A leucine on an exposed β-strand marked the binding site on this target, a DUF302 domain-containing protein from Thermoanaerobacterium. The starting design, a 94-residue minibinder, paired a strand with the leucine's backbone and gathered several side chains around it. All structures and outcomes here were computed rather than measured, so they are plausible predictions that remain untested.

Target sequence: MGLDITKEVAYSFAEAVEKVKEALKGVGFGILVEIDMKDTIKKKIGKDMMNYVILGACNPTYAYEVLNIDPEVGLLLPCNVIVYEKSDGSVVVSAIDPLKALPSNDEKLSKIAEEVADKLKKAIDVL

Starting binder: GVPEADILDVDNFRMIDENGNYLTRRNYNNDPDVRVLMDMLRAAFRMTRRQIRRFRPRVRRRFRDNLHFLFMLQIALTVLEFVAYLAGDDADDD

Predicted structure:
């Protein structure tokens, strides 16, 4: 199974942010928070960076199942999807790889992570 | 869409409800849980990395019956903890 959850997209930065939200909704992931990281970094530490948005994405059913197996996984929830603009103007969408974020010998957690990874890949593939 | 002045924007963090709508100033004024959520976020913005780690159990207790708000804050706290690390907060200095 390919777990490449990163893609350069042919949208502008602002268009990509909206398209990612639509695609994630299409696979059952709602966005809970949108963070303008460029402005956050500038405000908190006074440094400049590229256009960069963090979208906190969550499927509540999967999240509930994971927390019932291991409450400590709550420290790693939810799945973040980022959108950023490189210096050459190209725009990248990247979703967290839940198999890497939740390295576990637990068979149930691994199965949920695979299902989440599959859904995130499907969402990004349509972009 | 929603006029930008009505969107509740606390230090460039925007929260989105279960229906995909940004939380607004009206939500803040009319919903005590939204007020607590945003007040906790605002407080966390100024915390060190260690303070954020100690704050997480308080967030979990306050919103244990509202997974949507719990995860909103957990995402924000994770980002703020990372930003605090970049700022070199003295509580977690290596």
């Amino acid at each position: 199974m390919g777990l490449d959850i990163t893609k350069e997209v042919a949208y502008s930065f602002a268009e990509a942010v909206e398209k990612v939200k639509e695609a994630l909704k299409g696979v059952g992931f709602g966005i809970l928070v949108e963070i303008d990281m460029k402005d956050t970094i500038k405000k908190k530490i006074g440094k400049d960076m590229m256009n960069y948005v963090i979208l906190g994405a969550c499927n509540p059913t999967y999240a509930y199942e994971v927390l019932n197996i291991d409450p400590e996984v709550g420290l790693l929830l939810p799945c973040n999807v980022i959108v950023y603009e490189k210096s050459d103007g190209s725009v990248v969408v990247s979703a967290i790889d839940p198999l890497k974020a939740l390295p576990s010998n637990d068979e149930k957690l691994s199965k949920i992570a695979e299902e989440v990874a599959d859904k995130l890949k499907k969402a990004i593939d349509v972009l | 869409g929603v006029p930008e002045a009505d969107i509740l924007d606390v230090d460039n963090f925007r929260m989105i409800d279960e229906n995909g709508n940004y939380l607004t100033r009206r939500n803040y004024n009319n919903d005590p849980d939204v007020r607590v959520l945003m007040d906790m976020l605002r407080a966390a913005f100024r915390m060190t990395r260690r303070q954020i780690r100690r704050f997480r159990p308080r967030v979990r207790r306050r919103f244990r019956d509202n997974l949507h708000f719990l995860f909103m804050l957990q995402i924000a706290l994770t980002v703020l903890e990372f930003v605090a690390y970049l700022a070199g907060d003295d509580a977690d200095d290596d």

The leucine was target L32. Binder residues 12 to 16 ran alongside target L32 to D36, while the binder's fourth helix lay across the neighbouring hydrophobic surface. Each mutant was made from the template, meaning the best design up to that point, and every edited position belongs to the binder.

## Mutant 1: positions 15, 60 and 72

The edits were M to W at position 15, R to M at position 60 and M to I at position 72. Strand residue M15 had touched target V33, and M72 in the fourth helix had touched target L32. R60, in the third helix, had no lasting target contact.

The mutant scored far below the template, and its placement on the target was uncertain. A bulky indole or a branched isoleucine may have crowded the target strand, but the three effects could not be separated.

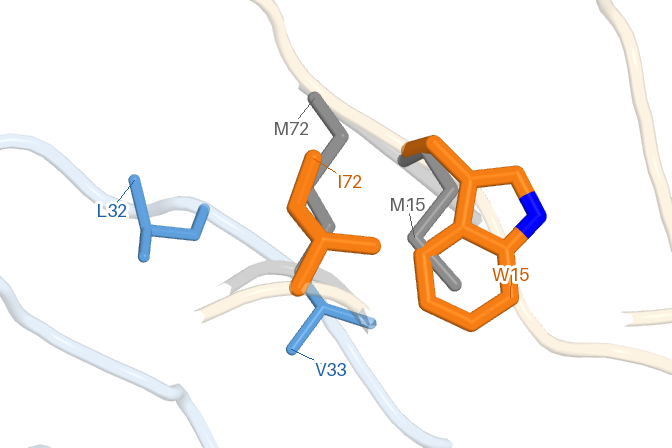
M to W at position 15 and M to I at position 72 near target L32 and V33, with old side chains gray, new ones orange and target residues blue. Each close-up shows one of several predicted models, with close polar atoms joined by dashes; only those that persist from model to model count as bonds in the text.

## Mutant 2: position 72

The single edit, M to R at position 72, put a charge where methionine had rested against target L32.

It scored about level with the template, which was kept. Arginine still lay against L32 and also hydrogen bonded to its backbone, while binder I75 lost contact with that leucine. The arginine's aliphatic stem probably stood in for methionine.

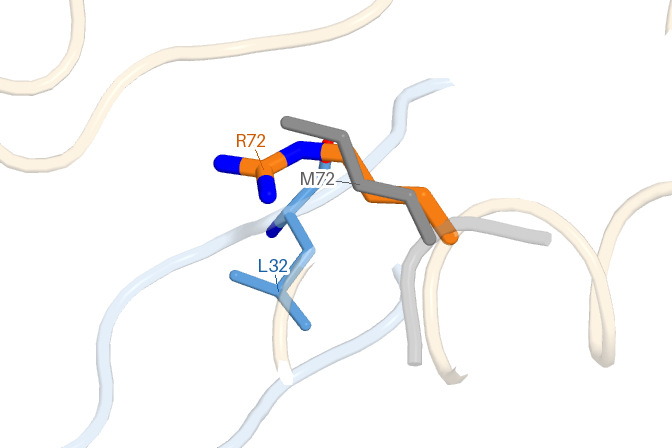
M to R at position 72, beside target L32.

## Mutant 3: positions 13, 15 and 78

This mutant combined F to I at position 13, M to F at position 15 and T to N at position 78. On the strand, F13 had contacted target I35 and T40, and M15 target V33. T78, in the fourth helix, had no regular target partner.

The result was a near tie, and the edits were not kept. Binder I13 retained only the I35 contact, and F15 still met V33. Both strand positions seemed to tolerate other hydrophobic shapes.

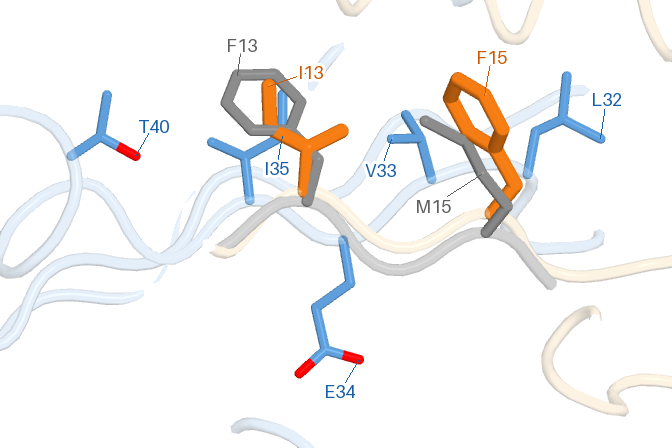
F to I at position 13 and M to F at position 15, with target L32 to I35 and T40.

## Mutant 4: position 14

R to M at position 14 changed a strand residue that had made a backbone-to-backbone hydrogen bond with target E34.

This scored far below the template, with no reliable bound arrangement. Methionine can form the same bond, so the contacts did not explain the loss. Arginine's charge may have complemented the acidic E34 or supported the binder's own fold.

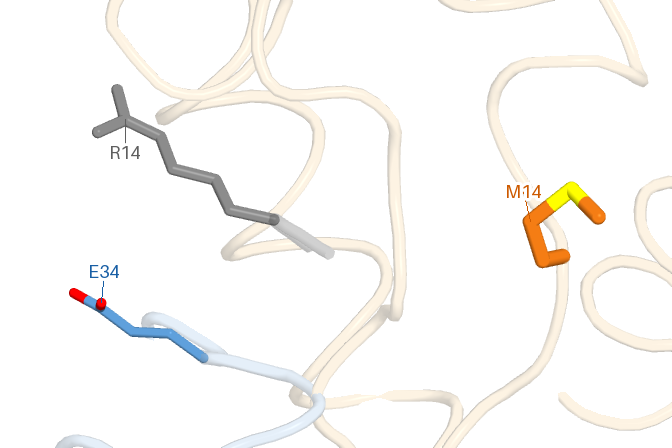
R to M at position 14 near target E34, with the mutant laid onto the template's pose.

## Mutant 5: positions 22, 45 and 71

Three rings were replaced: Y to Q at position 22, F to V at position 45 and F to I at position 71. Loop residue Y22 had hydrogen bonded to target K21 and E34. F45, in the second helix, had leaned on target K44, and F71, in the fourth, on target L32, C58, A63 and L67.

The mutant fell far below the template and could not be placed with confidence. Isoleucine may have been too short to span the patch under F71, though either other edit could have mattered as much.

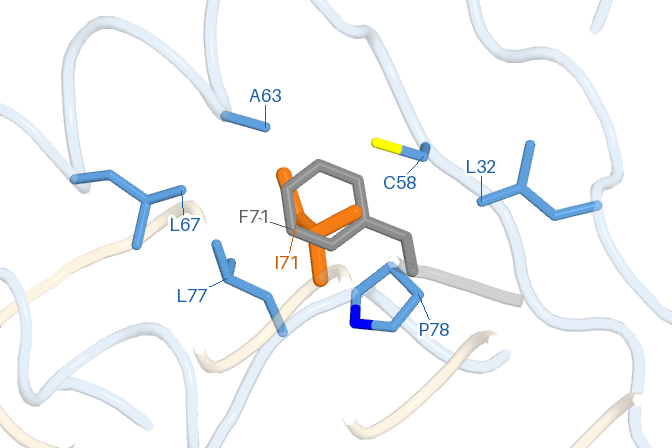
F to I at position 71 among target L32, C58, A63 and L67, overlaid on the template's pose.

## Mutant 6: position 56

R to K at position 56 exchanged basic residues in the third helix, where arginine had no persistent target contact.

Mutant and template scored alike, so the template stayed. Lysine found no steady partner either, and preserving the charge probably left little to distinguish them.

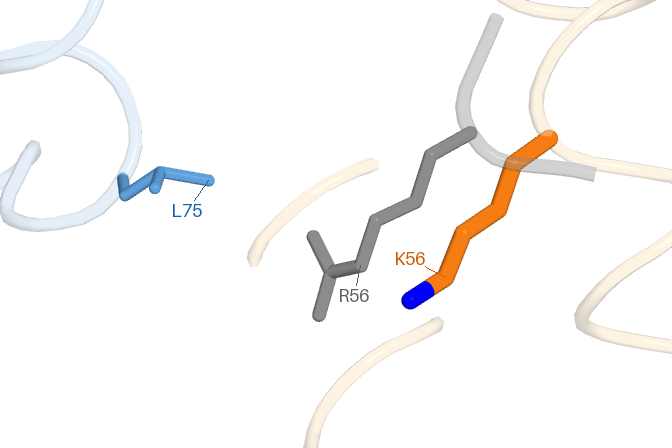
R to K at position 56, with target L75.

## Mutant 7: position 45

F to Y at position 45 added a hydroxyl to the ring that had lain against target K44.

The mutant scored far below the template, and no dependable complex emerged. The hydroxyl may have lacked room or a hydrogen-bond partner, at the interface or within the binder, but the contacts did not settle this.

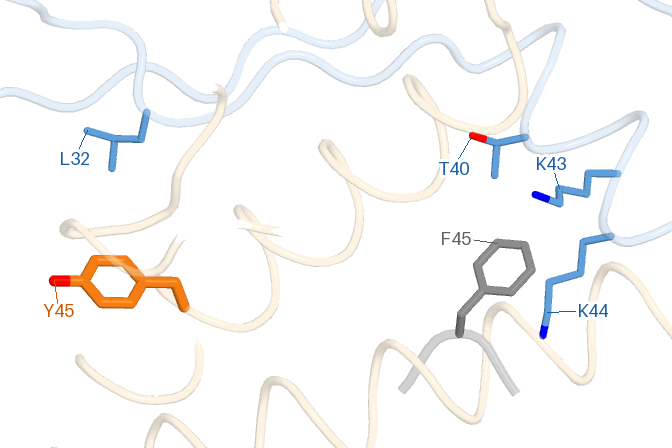
F to Y at position 45 with target T40, K43 and K44, overlaid on the template's pose.

## Mutant 8: positions 13, 22 and 45

The edits were F to D at position 13, Y to H at position 22 and F to I at position 45. On the target, F13 had touched I35 and T40, Y22 had bridged K21 and E34, and F45 had met K44.

Together they scored far below the template, leaving the binding mode unresolved. Burying a carboxylate beside I35 would be costly, and aspartate suits strands poorly, but that edit was not tested alone.

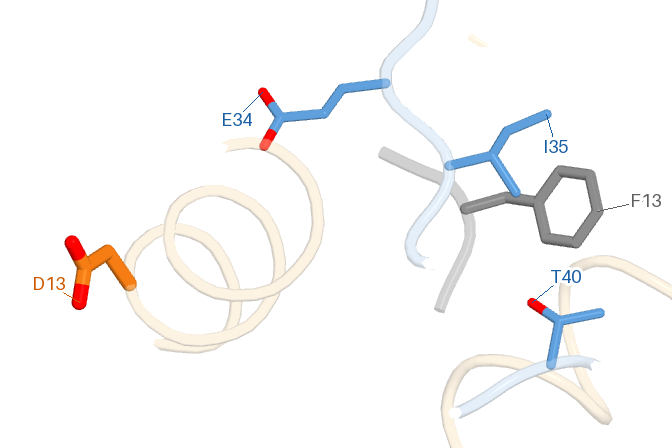
F to D at position 13 near target E34, I35 and T40, overlaid on the template's pose.

## Mutant 9: positions 22, 71 and 72

Y to F at position 22 removed the hydroxyl that had reached target K21 and E34. With it came F to I at position 71 and M to W at position 72. Both old helix residues had touched target L32, and F71 also C58, A63 and L67.

The combination came in far below the template, without a trustworthy pose. Lost hydrogen bonds or a poorer fit around L32 could account for it. As in mutant 5, positions 22 and 71 changed together, so their separate importance stayed unknown.

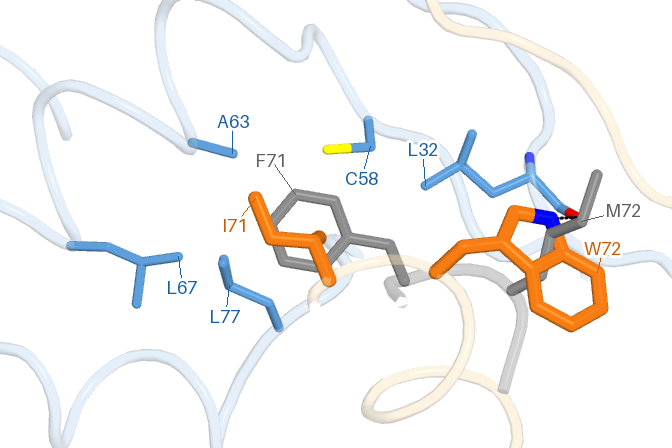
F to I at position 71 and M to W at position 72, with target L32, C58, A63, L67 and L77.

## Mutant 10: position 79

V to Q at position 79 altered a fourth-helix residue nestled among target I35, M37 and I54.

It scored below the template, and its position on the target was uncertain. Those nonpolar side chains probably offered glutamine's amide little in exchange for the water it would have to shed.

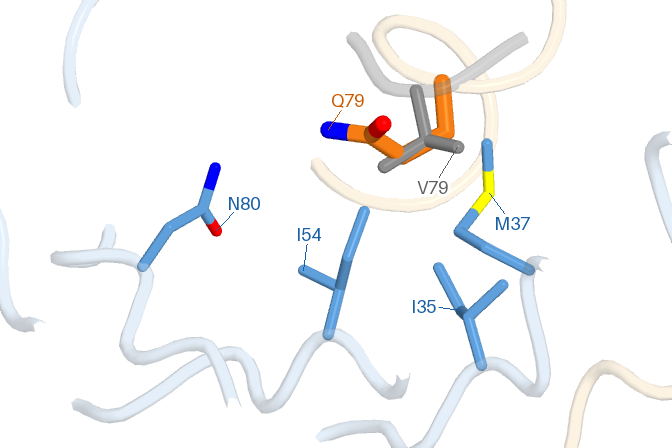
V to Q at position 79, with target I35, M37, I54 and N80.

## Mutant 11: position 14

R to S at position 14 put a small polar side chain on the residue whose backbone had paired with target E34.

The mutant scored below the template and gave no well-defined complex. Serine cost less than methionine had, but polarity alone apparently could not replace arginine's charge or reach.

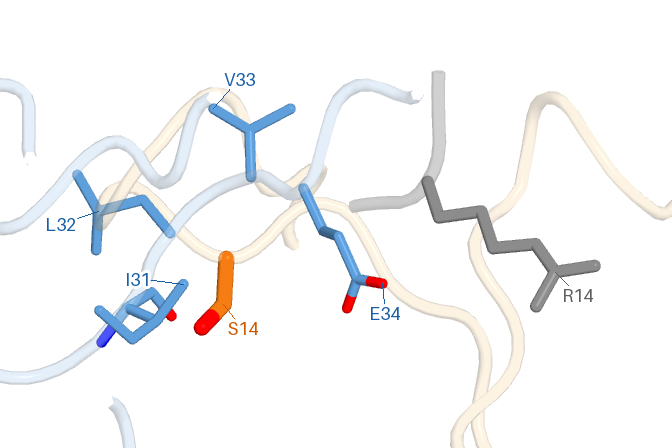
R to S at position 14 beside target I31 to E34, overlaid on the template's pose.

## Mutant 12: position 83

V to I at position 83 added one carbon to a fourth-helix residue that had touched target I41 and K44.

It scored roughly even with the template and was not carried forward. Isoleucine kept both contacts and also reached target M37 and T40. Valine probably already covered this patch adequately, since touching more residues brought no clear benefit.

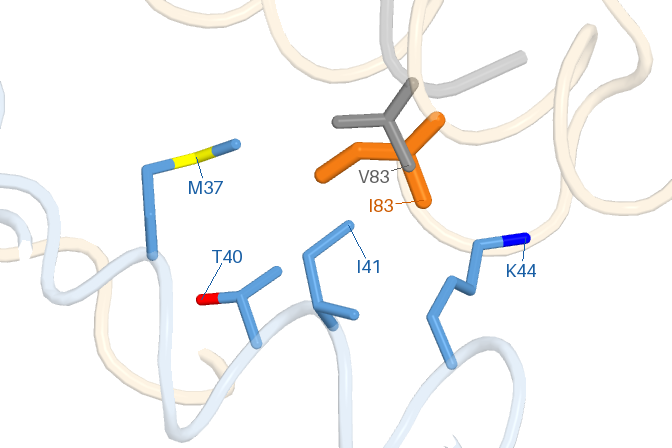
V to I at position 83, among target M37, T40, I41 and K44.

## Mutant 13: position 72

M to G at position 72 removed the helix side chain that had rested on target L32.

This mutant scored above the template and replaced it. Glycine only grazed target L32 and V33, and binder I75 lost its L32 contact. However, binder I16 now met target V33, F71 met target P78, and L86 met target I45.

Glycine usually destabilizes a helix, but here the freed space may have let the binder settle more favorably. That would fit the lack of gain from the long arginine in mutant 2.

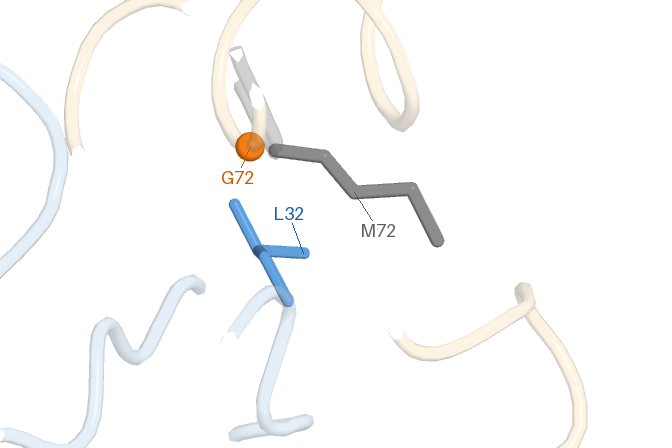
M to G at position 72, beside target L32.

## Mutant 14: positions 13, 45 and 75

The template carrying G72 received F to I at position 13, F to A at position 45 and I to L at position 75. F13 had touched target I35, and F45 had met target K44 through both packing and a backbone hydrogen bond. I75, in the fourth helix, had contacted target V33, G56 and P78.

The mutant scored above the template, and all three edits were carried forward. I13 still touched I35, A45 kept only the hydrogen bond, and L75 retained V33 and P78. In the loop before the strand, binder D11 gained a salt bridge with target K44 and a backbone hydrogen bond to target T40, while binder N12 bonded to the backbone of target D39.

Removing the ring at position 45 may have freed K44 to pair with D11, and leucine generally suits helices better than isoleucine. No single edit could be credited.

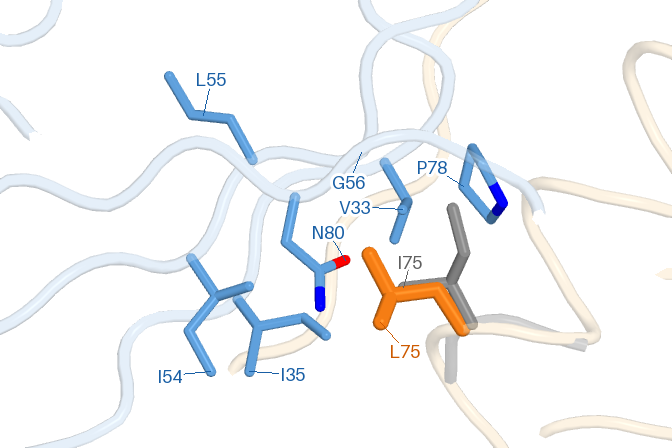
I to L at position 75, with target V33, G56, P78 and N80.

## Mutant 15: position 75

L to V at position 75 shortened the side chain lying against target V33 and P78.

It scored far below the template. Valine kept both contacts, but neighbouring binder Q74 lost its hydrogen bonds to the backbone of target G74 and L77. A short, β-branched side chain may have shifted the helix enough to break them, consistent with leucine having helped in mutant 14.

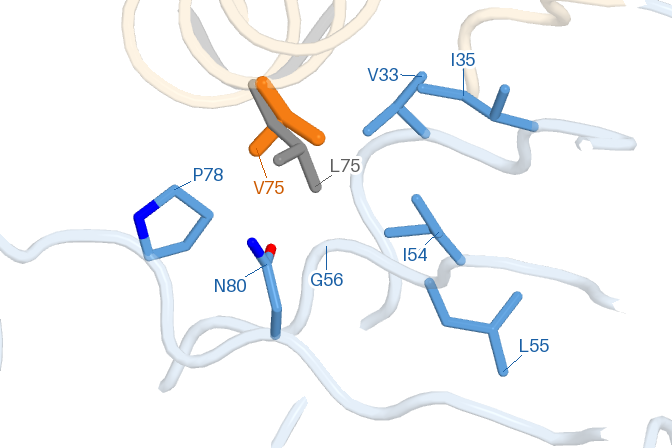
L to V at position 75, with target V33, G56, P78 and N80.

## Mutant 16: position 12

N to G at position 12 changed the loop residue just before the strand. Asparagine had paired backbones with target D36, and had both touched target D39 and hydrogen bonded to its backbone.

Scoring above the template, this mutant took its place. Glycine kept the D36 pairing and made a backbone hydrogen bond to D39. Binder L75 gained contact with target N80, although binder D11 lost its salt bridge to target K43 and binder D9 came close to the like charge of D39. Glycine's flexibility may have eased the entry into the strand enough to outweigh those costs.

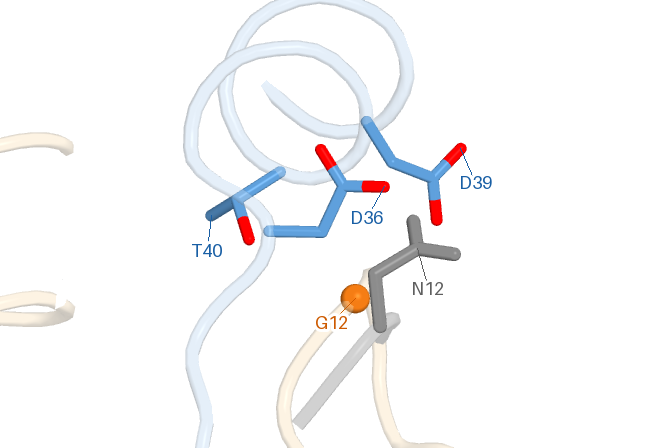
N to G at position 12, with target D36, D39 and T40.

## Mutant 17: positions 14, 15 and 68

The edits were R to L at position 14, M to W at position 15 and H to L at position 68. R14 had paired with target E34, M15 had touched target V33, and H68 in the fourth helix had touched target L32.

The mutant landed far below the template, with no convincing placement. Losing arginine may have been enough, given the single edits at that position. W15 had also appeared in mutant 1, but neither it nor L68 was tested alone.

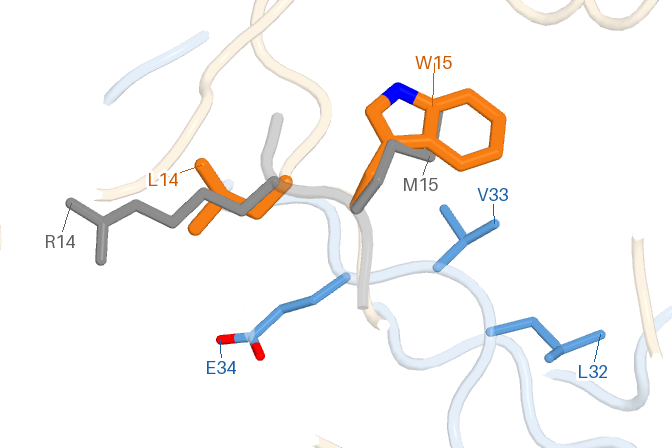
R to L at position 14 and M to W at position 15, with target L32, V33 and E34.

## Mutant 18: position 14

R to A at position 14 left only a methyl group on the strand residue paired with target E34.

This scored far below the template, and the complex could not be modelled reliably. With methionine, serine and alanine each falling short, arginine's side chain apparently supplied something that its backbone contact did not reveal.

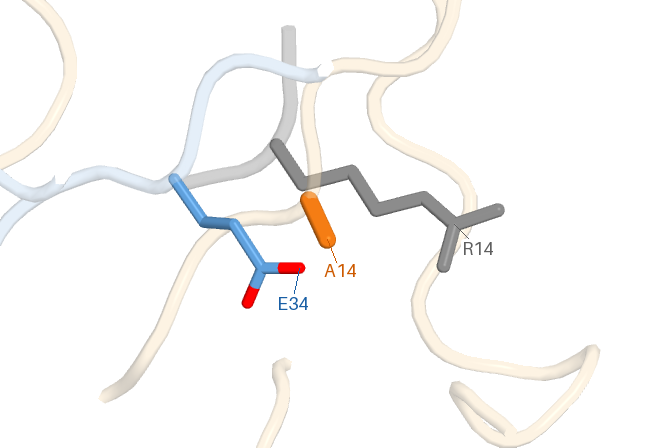
R to A at position 14 near target E34, overlaid on the template's pose.

## The best design

Mutant 16 was the best overall, scoring far above the start with a confidently predicted interface. It carried N to G at position 12, F to I at position 13, F to A at position 45, M to G at position 72 and I to L at position 75.

Final binder: GVPEADILDVDGIRMIDENGNYLTRRNYNNDPDVRVLMDMLRAAARMTRRQIRRFRPRVRRRFRDNLHFLFGLQLALTVLEFVAYLAGDDADDD

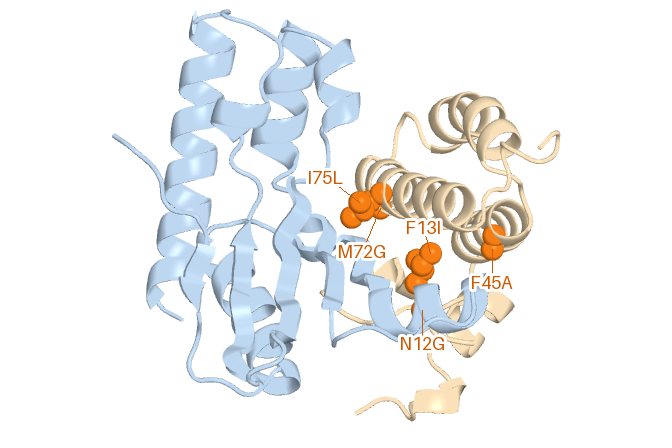
The final complex, with the target pale blue, the binder pale orange and side chains that differ from the start shown as orange spheres.

## What this target wants

The predictions favored a binder whose backbone at positions 12, 14 and 16 paired with target D36, E34 and L32. Glycine was preferred at position 12 and arginine at 14, with hydrophobic side chains at 13, 15 and 16 covering target I35, V33, I31 and L32. Binder Y22 linked target K21 and E34, though its contribution was never isolated.

Along the fourth helix, the favored design had H68 against target L32, F71 against target L67, L77 and P78, and Q74 bonded to the target backbone. The predictions preferred glycine at 72, leucine at 75 and nonpolar valine at 79, and accepted valine or isoleucine at 83. In the second helix, alanine sufficed at position 45 alongside its companion edits.

The changes most clearly disfavored for predicted binding were replacing arginine at 14, adding a ring hydroxyl at 45, shortening leucine to valine at 75 and placing a polar amide at 79.